Mutations in a minibinder against a Rhabditida UBP-type domain-containing protein

The target is a UBP-type domain-containing protein from Rhabditida, or possibly one domain of it: MISVISGQMSHSDQPGPSCLSTGNENIKPPLFAVHPLPSCPHLETIQSVPETGIDARTPCRFCPNVGENWICLTCYTVHCSRHVNGHGPAHFAGSGHPMALSLADLSVWCYACDSYVHNDCMTPAKRAAHISKFGCDVGE

The starting minibinder is: QKYLIITVREEPGAKPVEYWIDKNGNQFLRDPDGRIYKVVRIIKIKENGRTFYLFYLPLKPYEELQ

Predicted complex (target, then binder):
Amino acid sequence: MISVISGQMSHSDQPGPSCLSTGNENIKPPLFAVHPLPSCPHLETIQSVPETGIDARTPCRFCPNVGENWICLTCYTVHCSRHVNGHGPAHFAGSGHPMALSLADLSVWCYACDSYVHNDCMTPAKRAAHISKFGCDVGE
Amino acid sequence: QKYLIITVREEPGAKPVEYWIDKNGNQFLRDPDGRIYKVVRIIKIKENGRTFYLFYLPLKPYEELQ
Repeated sequence: MISVISGQMSHSDQPGPSCLSTGNENIKPPLFAVHPLPSCPHLETIQSVPETGIDARTPCRFCPNVGENWICLTCYTVHCSRHVNGHGPAHFAGSGHPMALSLADLSVWCYACDSYVHNDCMTPAKRAAHISKFGCDVGE
Repeated sequence: QKYLIITVREEPGAKPVEYWIDKNGNQFLRDPDGRIYKVVRIIKIKENGRTFYLFYLPLKPYEELQ
């Protein structure tokens, strides 16, 4: 299963990840893909992106970590991954909010289903995060 | 424009994929379901010592476009 994201993209020459970084990446096998489910029972917990948008560089709510953070798709608070201090999984345990979007790679995880999920209802959140992280929309 | 976007990693934990470049410099990805796509764009992301790639693919597999 492959995630689908649509939108517009513009050129950026800023440092860091870039929408135009398409040269020879020296990519070597073995390679592995996130292969999300097309749905799960928890899609109904997803709320609209706040008017303030998404800032992909937001630090974890409970520690200074900036990389590999996850944004909750119910309340839009940001928490670090299980590989850092585990505040993301702790947020699920405390709030019951099961779905989070990675601010690293834009994949979506459902803690209740223990699976990656992609569904078109996530597109507004994924587009907002993509614009924040890369400085451009997806579809250009 | 719509794209298929997949996250690709150098470490195990998901389904294997194949990536290659032909003699003309065209880049291709075979997804876990066996479909081949001509790659539109790759973004490399490195965070907390881990590397991810976002592969941007056309909606239709390469073989269907021929």

All structures and binding changes described here are computed predictions, not laboratory measurements.

Against the starting design, which is the first incumbent, glycine in place of Asn48 likely loses on binding. This binder loop asparagine hydrogen bonds to the target's Asn65 and Gly67 backbone and rests against Gly67 and Glu68. Glycine only grazes Glu68, so the missing amide is a plausible cause.

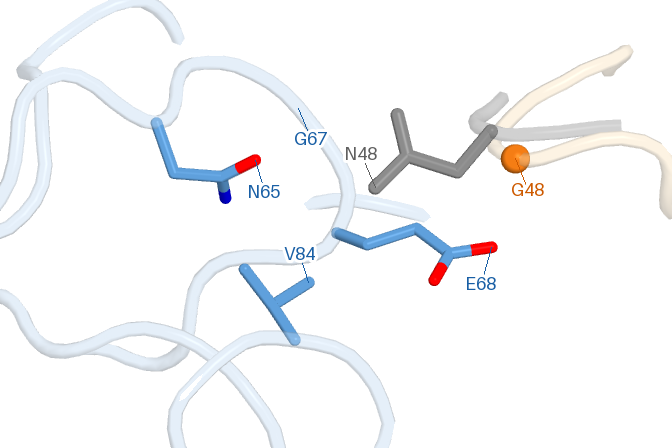
Glycine (orange) in place of Asn48 (gray), with target Asn65, Gly67, Glu68 and Val84 (blue). The close-ups each come from a single predicted structure, whose polar contacts are dashed; the text follows the consensus of the predictions, so the two can differ.

In terms of binding, methionine in place of Ile6 and alanine in place of Lys15 presumably leave the binder on par with the incumbent, which stays. Position 6, in the first strand, trades target Ile2 for Ala33. In the following loop, Ala15 gives up a hydrogen bond to target His35 but keeps the backbone bond to Ala33, which may matter more.

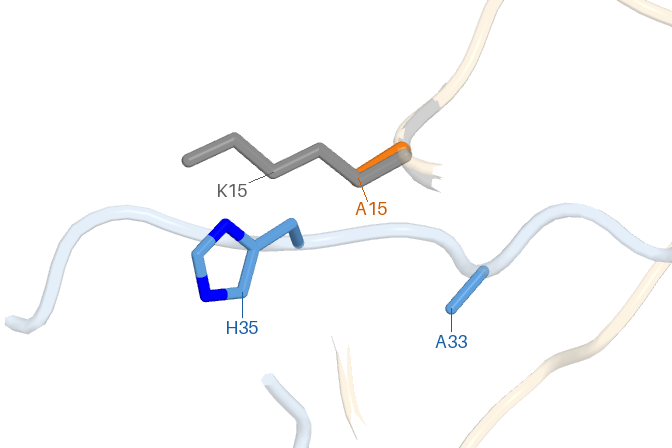
Alanine in place of Lys15, beside target Ala33 and His35.

Binding with tyrosine in place of Glu10 and valine in place of Ile43 is likely equal to the incumbent's, and neither is kept. The loop tyrosine settles against target Phe32, which glutamate only brushes. In the fifth strand, valine exchanges target Ser18 and Cys19 for Leu20 while holding on to Phe134.

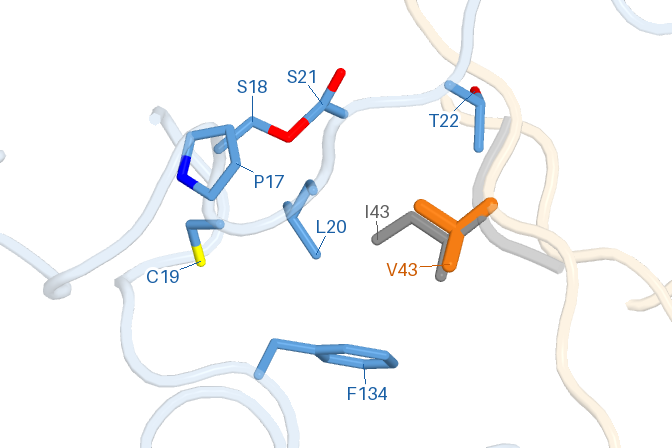
Valine in place of Ile43, with target Ser18, Cys19, Leu20 and Phe134.

The predicted outcome of tyrosine in place of Thr7 and tryptophan in place of Tyr37 is improved binding, and this design becomes the incumbent. Tyr7 keeps the backbone bond to target Val34, reaches Leu106 and Ser107, and hydrogen bonds to Lys126 and the Leu106 backbone. In the fourth strand, Trp37 meets target Ile2, where tyrosine has no lasting contact. Either larger ring could supply the gain.

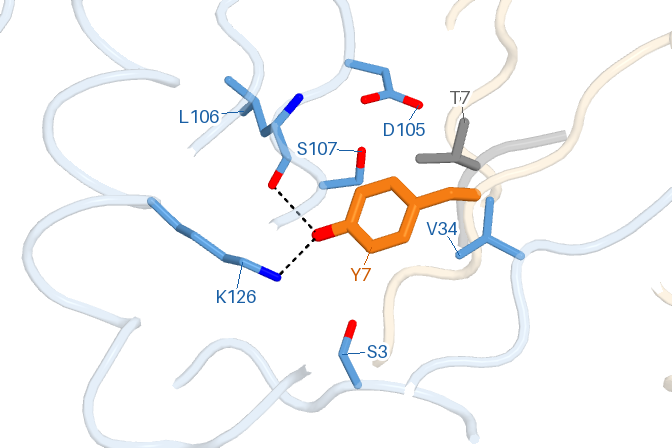
Tyrosine in place of Thr7, among target Val34, Asp105, Leu106, Ser107 and Lys126.

Next come leucine in place of Ile5 and glutamate in place of Lys44. The predicted call is reduced binding. Position 5 loses its backbone bonds to target Ser3, and position 44 loses its contacts with target Glu25 and Asn26. Isoleucine's beta-branched side chain favors an extended backbone and may support the pairing, though either mutation could be responsible.

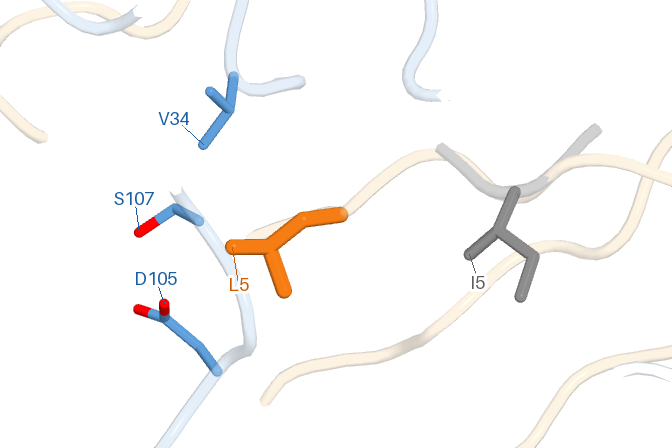
Leucine in place of Ile5, with the old binder laid onto the new pose and target Val34, Asp105 and Ser107 drawn.

Phenylalanine in place of Val17 with lysine in place of Glu47 is worth a look, because it is predicted to impair binding severely. In the incumbent, Val17 lies against target Leu31 and Ala33, while Glu47 in the fifth strand forms a salt bridge with target Lys133. The variant cannot be placed reliably, so crowding by the ring and repulsion between lysines are only possibilities.

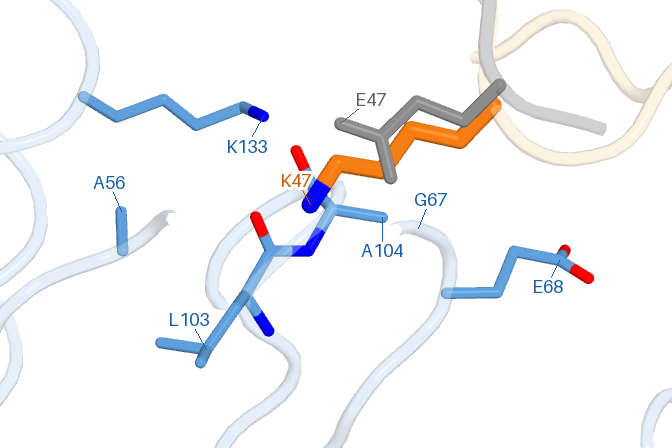
Lysine in place of Glu47, laid onto the earlier design's pose, near target Gly67, Glu68, Ala104 and Lys133.

Against the incumbent, valine in place of Leu4 with tyrosine in place of Glu10 likely loses heavily on binding. Leu4, in the first strand, touches the target's Ile2 and Val4, whereas the shorter valine finds no steady partner. Tyr10 again meets target Phe32. Since that tyrosine is tolerated in an earlier design, suspicion falls on the lost reach at position 4.

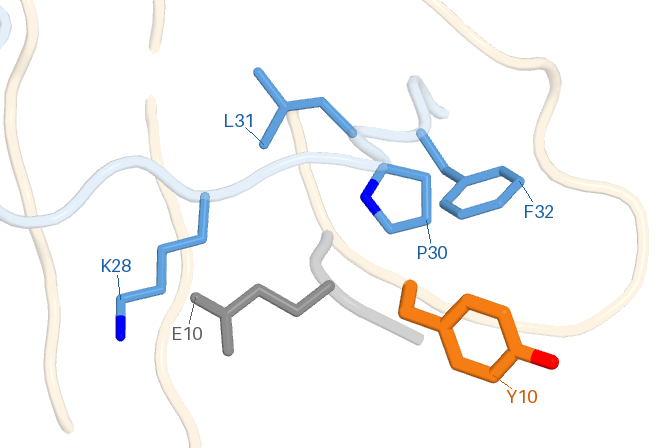
Tyrosine in place of Glu10, with target Lys28, Pro30, Leu31 and Phe32.

In terms of binding, asparagine in place of Lys2 presumably makes the binder inferior to the incumbent. This residue near the binder's amino terminus moves from target Ser6 to Gln8. Binder Lys44, Phe52 and Tyr53 also lose contacts, and the local exchange alone does not clearly explain the result.

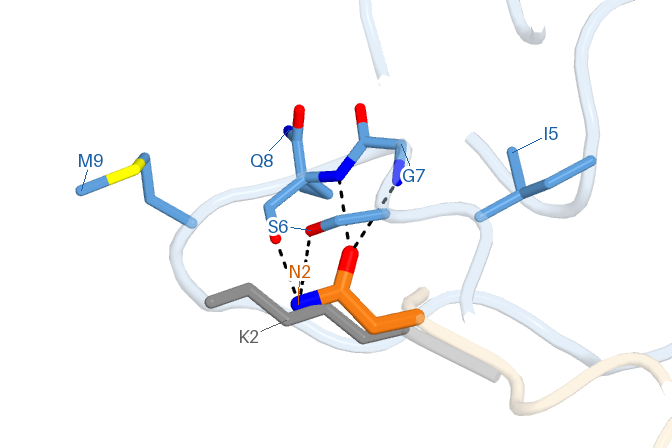
Asparagine in place of Lys2, beside target Ser6, Gly7 and Gln8.

Binding with leucine in place of both Arg41 and Phe52 is likely far worse than the incumbent's. Arg41, in the fifth strand, touches target Glu140, and Phe52, in the sixth, covers target Glu68, Ala104 and Asp105. No dependable arrangement emerges for the variant, and this design cannot separate the mutations.

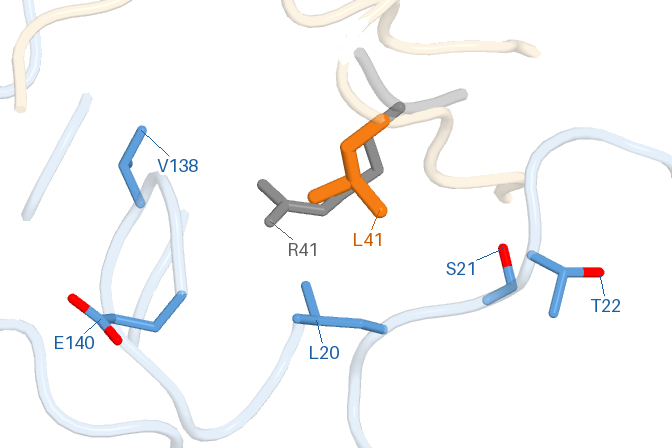
Leucine in place of Arg41, with target Leu20, Val138 and Glu140.

The predicted outcome of arginine in place of Lys2 and leucine in place of Phe52 is a large loss of binding. Again the pose is uncertain, so the fate of Lys2's contact with target Ser6 is unknown. Leu52 is common to this design and the previous one, suggesting that leucine cannot replace the ring's broad, flat surface.

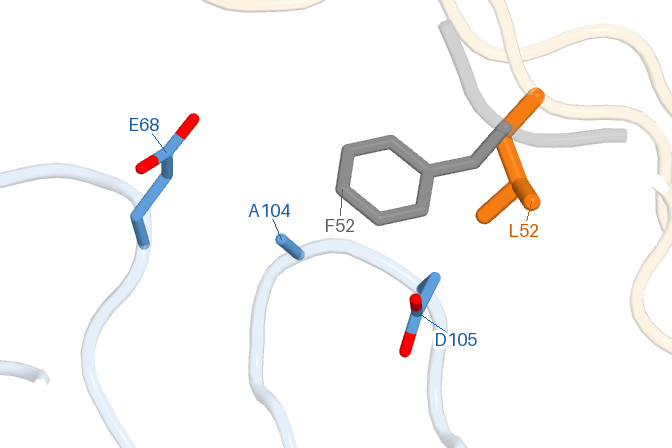
Leucine in place of Phe52, with target Glu68, Ala104 and Asp105.

Next come glutamine in place of Glu10 and leucine in place of Val17. The predicted call is reduced binding. Gln10 gains a hydrogen bond to the target's Lys28 backbone, and Leu17 keeps valine's contacts with target Leu31 and Ala33. These loop contacts do not explain the loss, although binder Lys44 drops its bond to target Asn26.

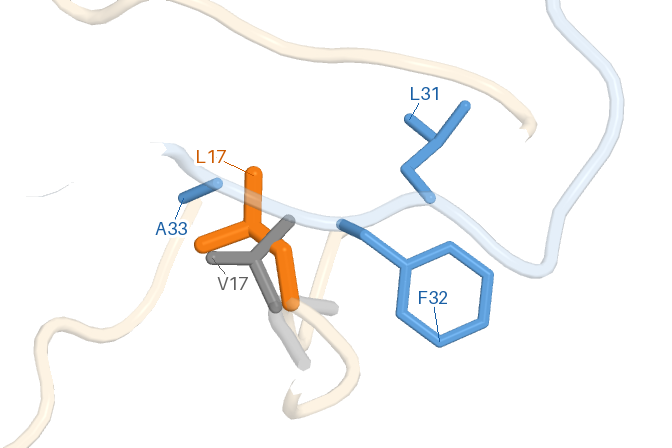
Leucine in place of Val17, beside target Leu31, Phe32 and Ala33.

Tryptophan in place of Tyr19 is worth a look, because it is expected to leave binding about where it is. This second-strand position moves from target Ile27 to Lys28, and the binder shifts on the target. Gains and losses elsewhere appear to cancel, and the incumbent stays.

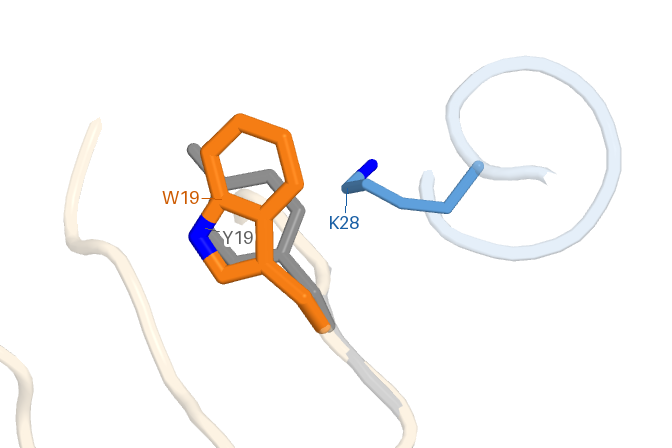
Tryptophan in place of Tyr19, near target Lys28, with the old binder laid onto the new pose.

Against the incumbent, methionine in place of Ile45 likely loses on binding. Both side chains reach from the fifth strand to target Asp105, Lys133 and Phe134, so the partners offer no explanation. The stiffer, branched isoleucine may simply fit better than flexible methionine.

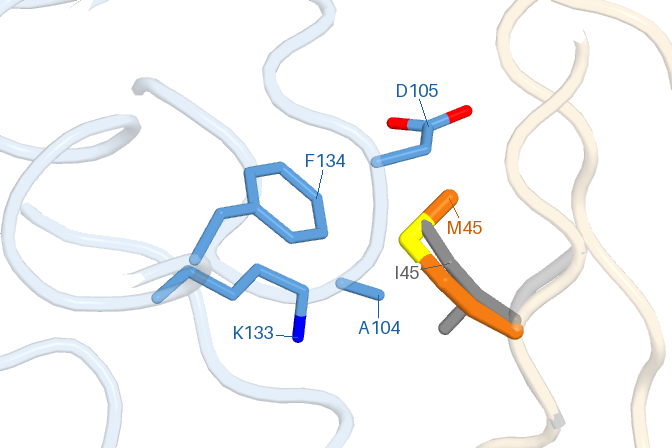
Methionine in place of Ile45, with target Ala104, Asp105, Lys133 and Phe134.

In terms of binding, methionine in place of Arg9 and tryptophan in place of Arg41 presumably make the binder far inferior to the incumbent. From its loop, Arg9 forms a salt bridge with target Asp105 and a hydrogen bond with Tyr116. Methionine loses both, keeping the backbone bond to target Phe32. Trp41 spreads over a patch including target Met9, Pro17 and Leu20, which apparently does not compensate.

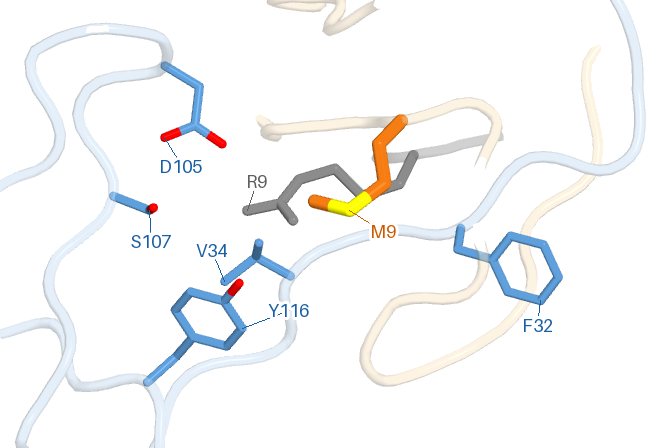
Methionine in place of Arg9, with target Phe32, Val34, Asp105 and Tyr116.

Binding with serine in place of Tyr7 is likely better than the incumbent's, and Ser7 is carried forward with Trp37. Serine gives up target Leu106, Ser107 and Lys126, but keeps the backbone bond to Val34 and adds a hydrogen bond to Asp105. A small hydroxyl beside that carboxylate seems to suit the site better than the ring's wider reach. Binder Asp33 also gains a hydrogen bond to target His35.

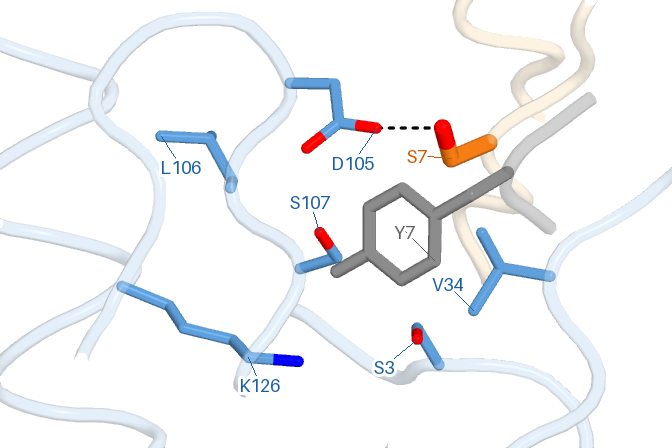
Serine in place of Tyr7, among target Val34, Asp105, Leu106, Ser107 and Lys126.

The predicted outcome of valine in place of Arg9 and aspartate in place of Arg41 is a large loss of binding. Val9 loses the links to target Asp105 and Tyr116, while Asp41 touches target Leu20 just as arginine now does. This points to Arg9, although both designs lacking it also remove the positive charge at position 41.

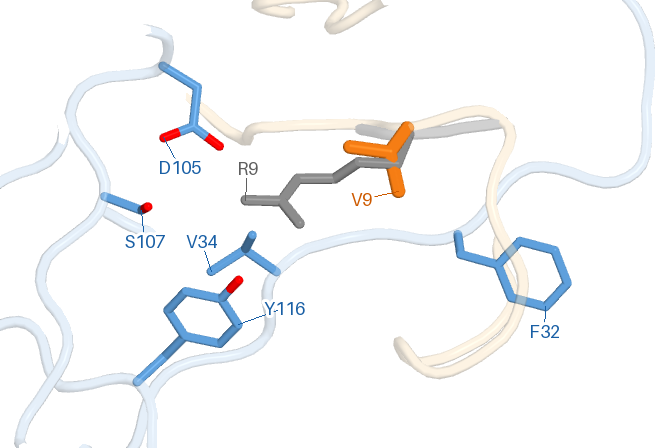
Valine in place of Arg9, with target Phe32, Val34, Asp105 and Tyr116.

Next come leucine in place of Glu11 and glutamate in place of Arg50. The predicted call is reduced binding. Loop position 11 only skims the target in either form. In the sixth strand, Arg50's salt bridge with target Glu68 gives way to neighboring negative charges. That repulsion may explain why the binder shifts and its first strand loses contacts with target Ser3 and Val4.

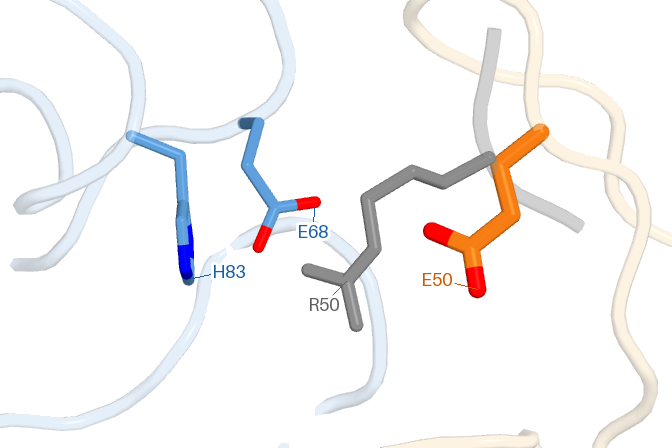
Glutamate in place of Arg50, near target Glu68 and His83.

Methionine in place of Leu4 with asparagine in place of Ala14 is worth a look, because it is predicted to improve binding, making this design the incumbent. Met4 keeps leucine's contact with target Val4. Asn14 retains the loop's contacts with target Phe32 and Ala33 and extends to Val34. The extra reach may help, but neither mutation is tested alone.

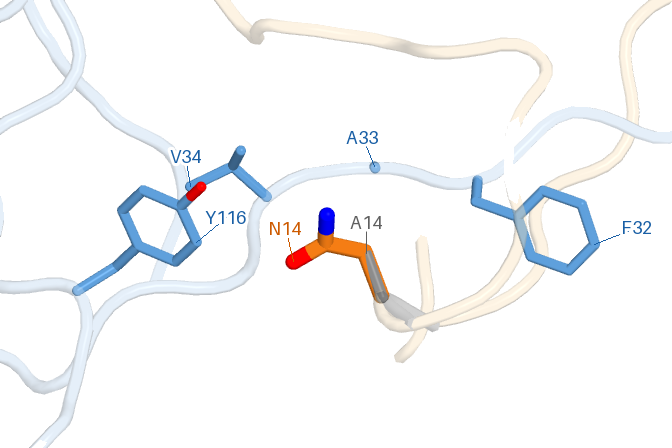
Asparagine in place of Ala14, with target Phe32, Ala33, Val34 and Tyr116.

Against the incumbent, arginine in place of Lys15 with lysine in place of Arg41 likely ties on binding, and neither is kept. Arg15 preserves the contacts with target Ala33 and His35. Lys41 leaves target Leu20 and only grazes Val138 and Glu140, suggesting that close packing at position 41 is dispensable.

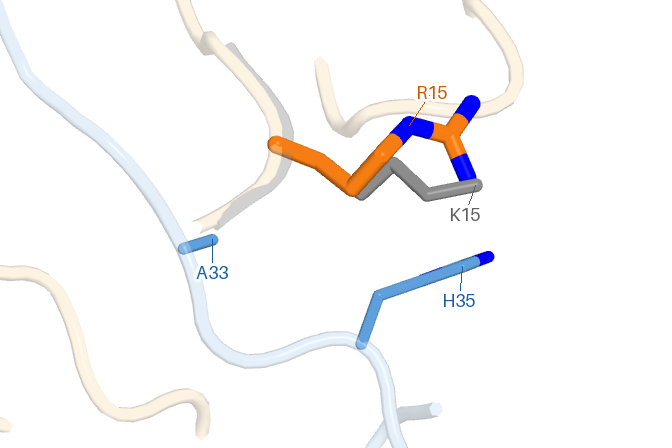
Arginine in place of Lys15, beside target Ala33 and His35.

The best design overall carries Met4, Ser7, Asn14 and Trp37. It has a confidently modelled interface and is predicted to bind far better than the start. Its sequence is: QKYMIISVREEPGNKPVEYWIDKNGNQFLRDPDGRIWKVVRIIKIKENGRTFYLFYLPLKPYEELQ

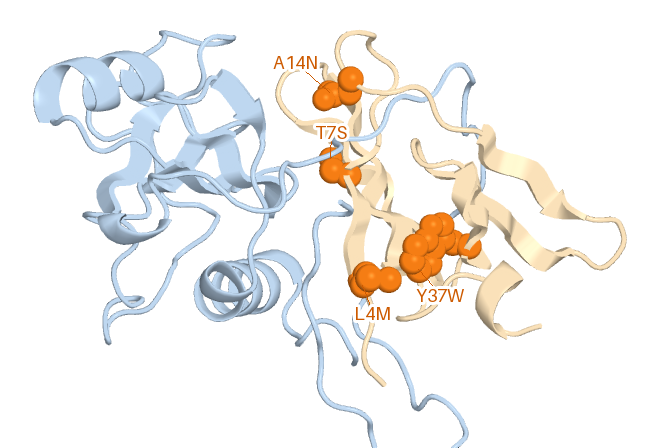
The final complex, with the target pale blue, the binder pale orange and the side chains that differ from the start as orange spheres.

The predictions favor a binder whose first strand and following loop pair, backbone to backbone, with target Ser3 and the stretch from Leu31 to Val34. Along that part of the binder, they favor a long hydrophobic side chain at position 4, isoleucine at 5, a small hydroxyl at 7 for target Asp105, and arginine at 9 for target Asp105 and Tyr116. Binder Asn14 and Trp37 add modelled packing, though their separate contributions are unknown.

In and between the binder's fifth and sixth strands, the predictions favor branched Ile45 against target Phe134, the Asn48 amide beside target Asn65, and an aromatic ring at 52 over target Ala104 and Asp105. They also favor complementary charges, with binder Glu47 facing target Lys133 and binder Arg50 facing target Glu68. Binder positions 6, 15, 19 and 43 appear to tolerate the replacements tried.

They disfavor glycine at 48, methionine at 45 and asparagine at 2. On the less certain evidence of paired mutations, they also argue against reversing the charge at 47 or 50, removing it at 9 or 41, shrinking 4 or 52, and enlarging 17.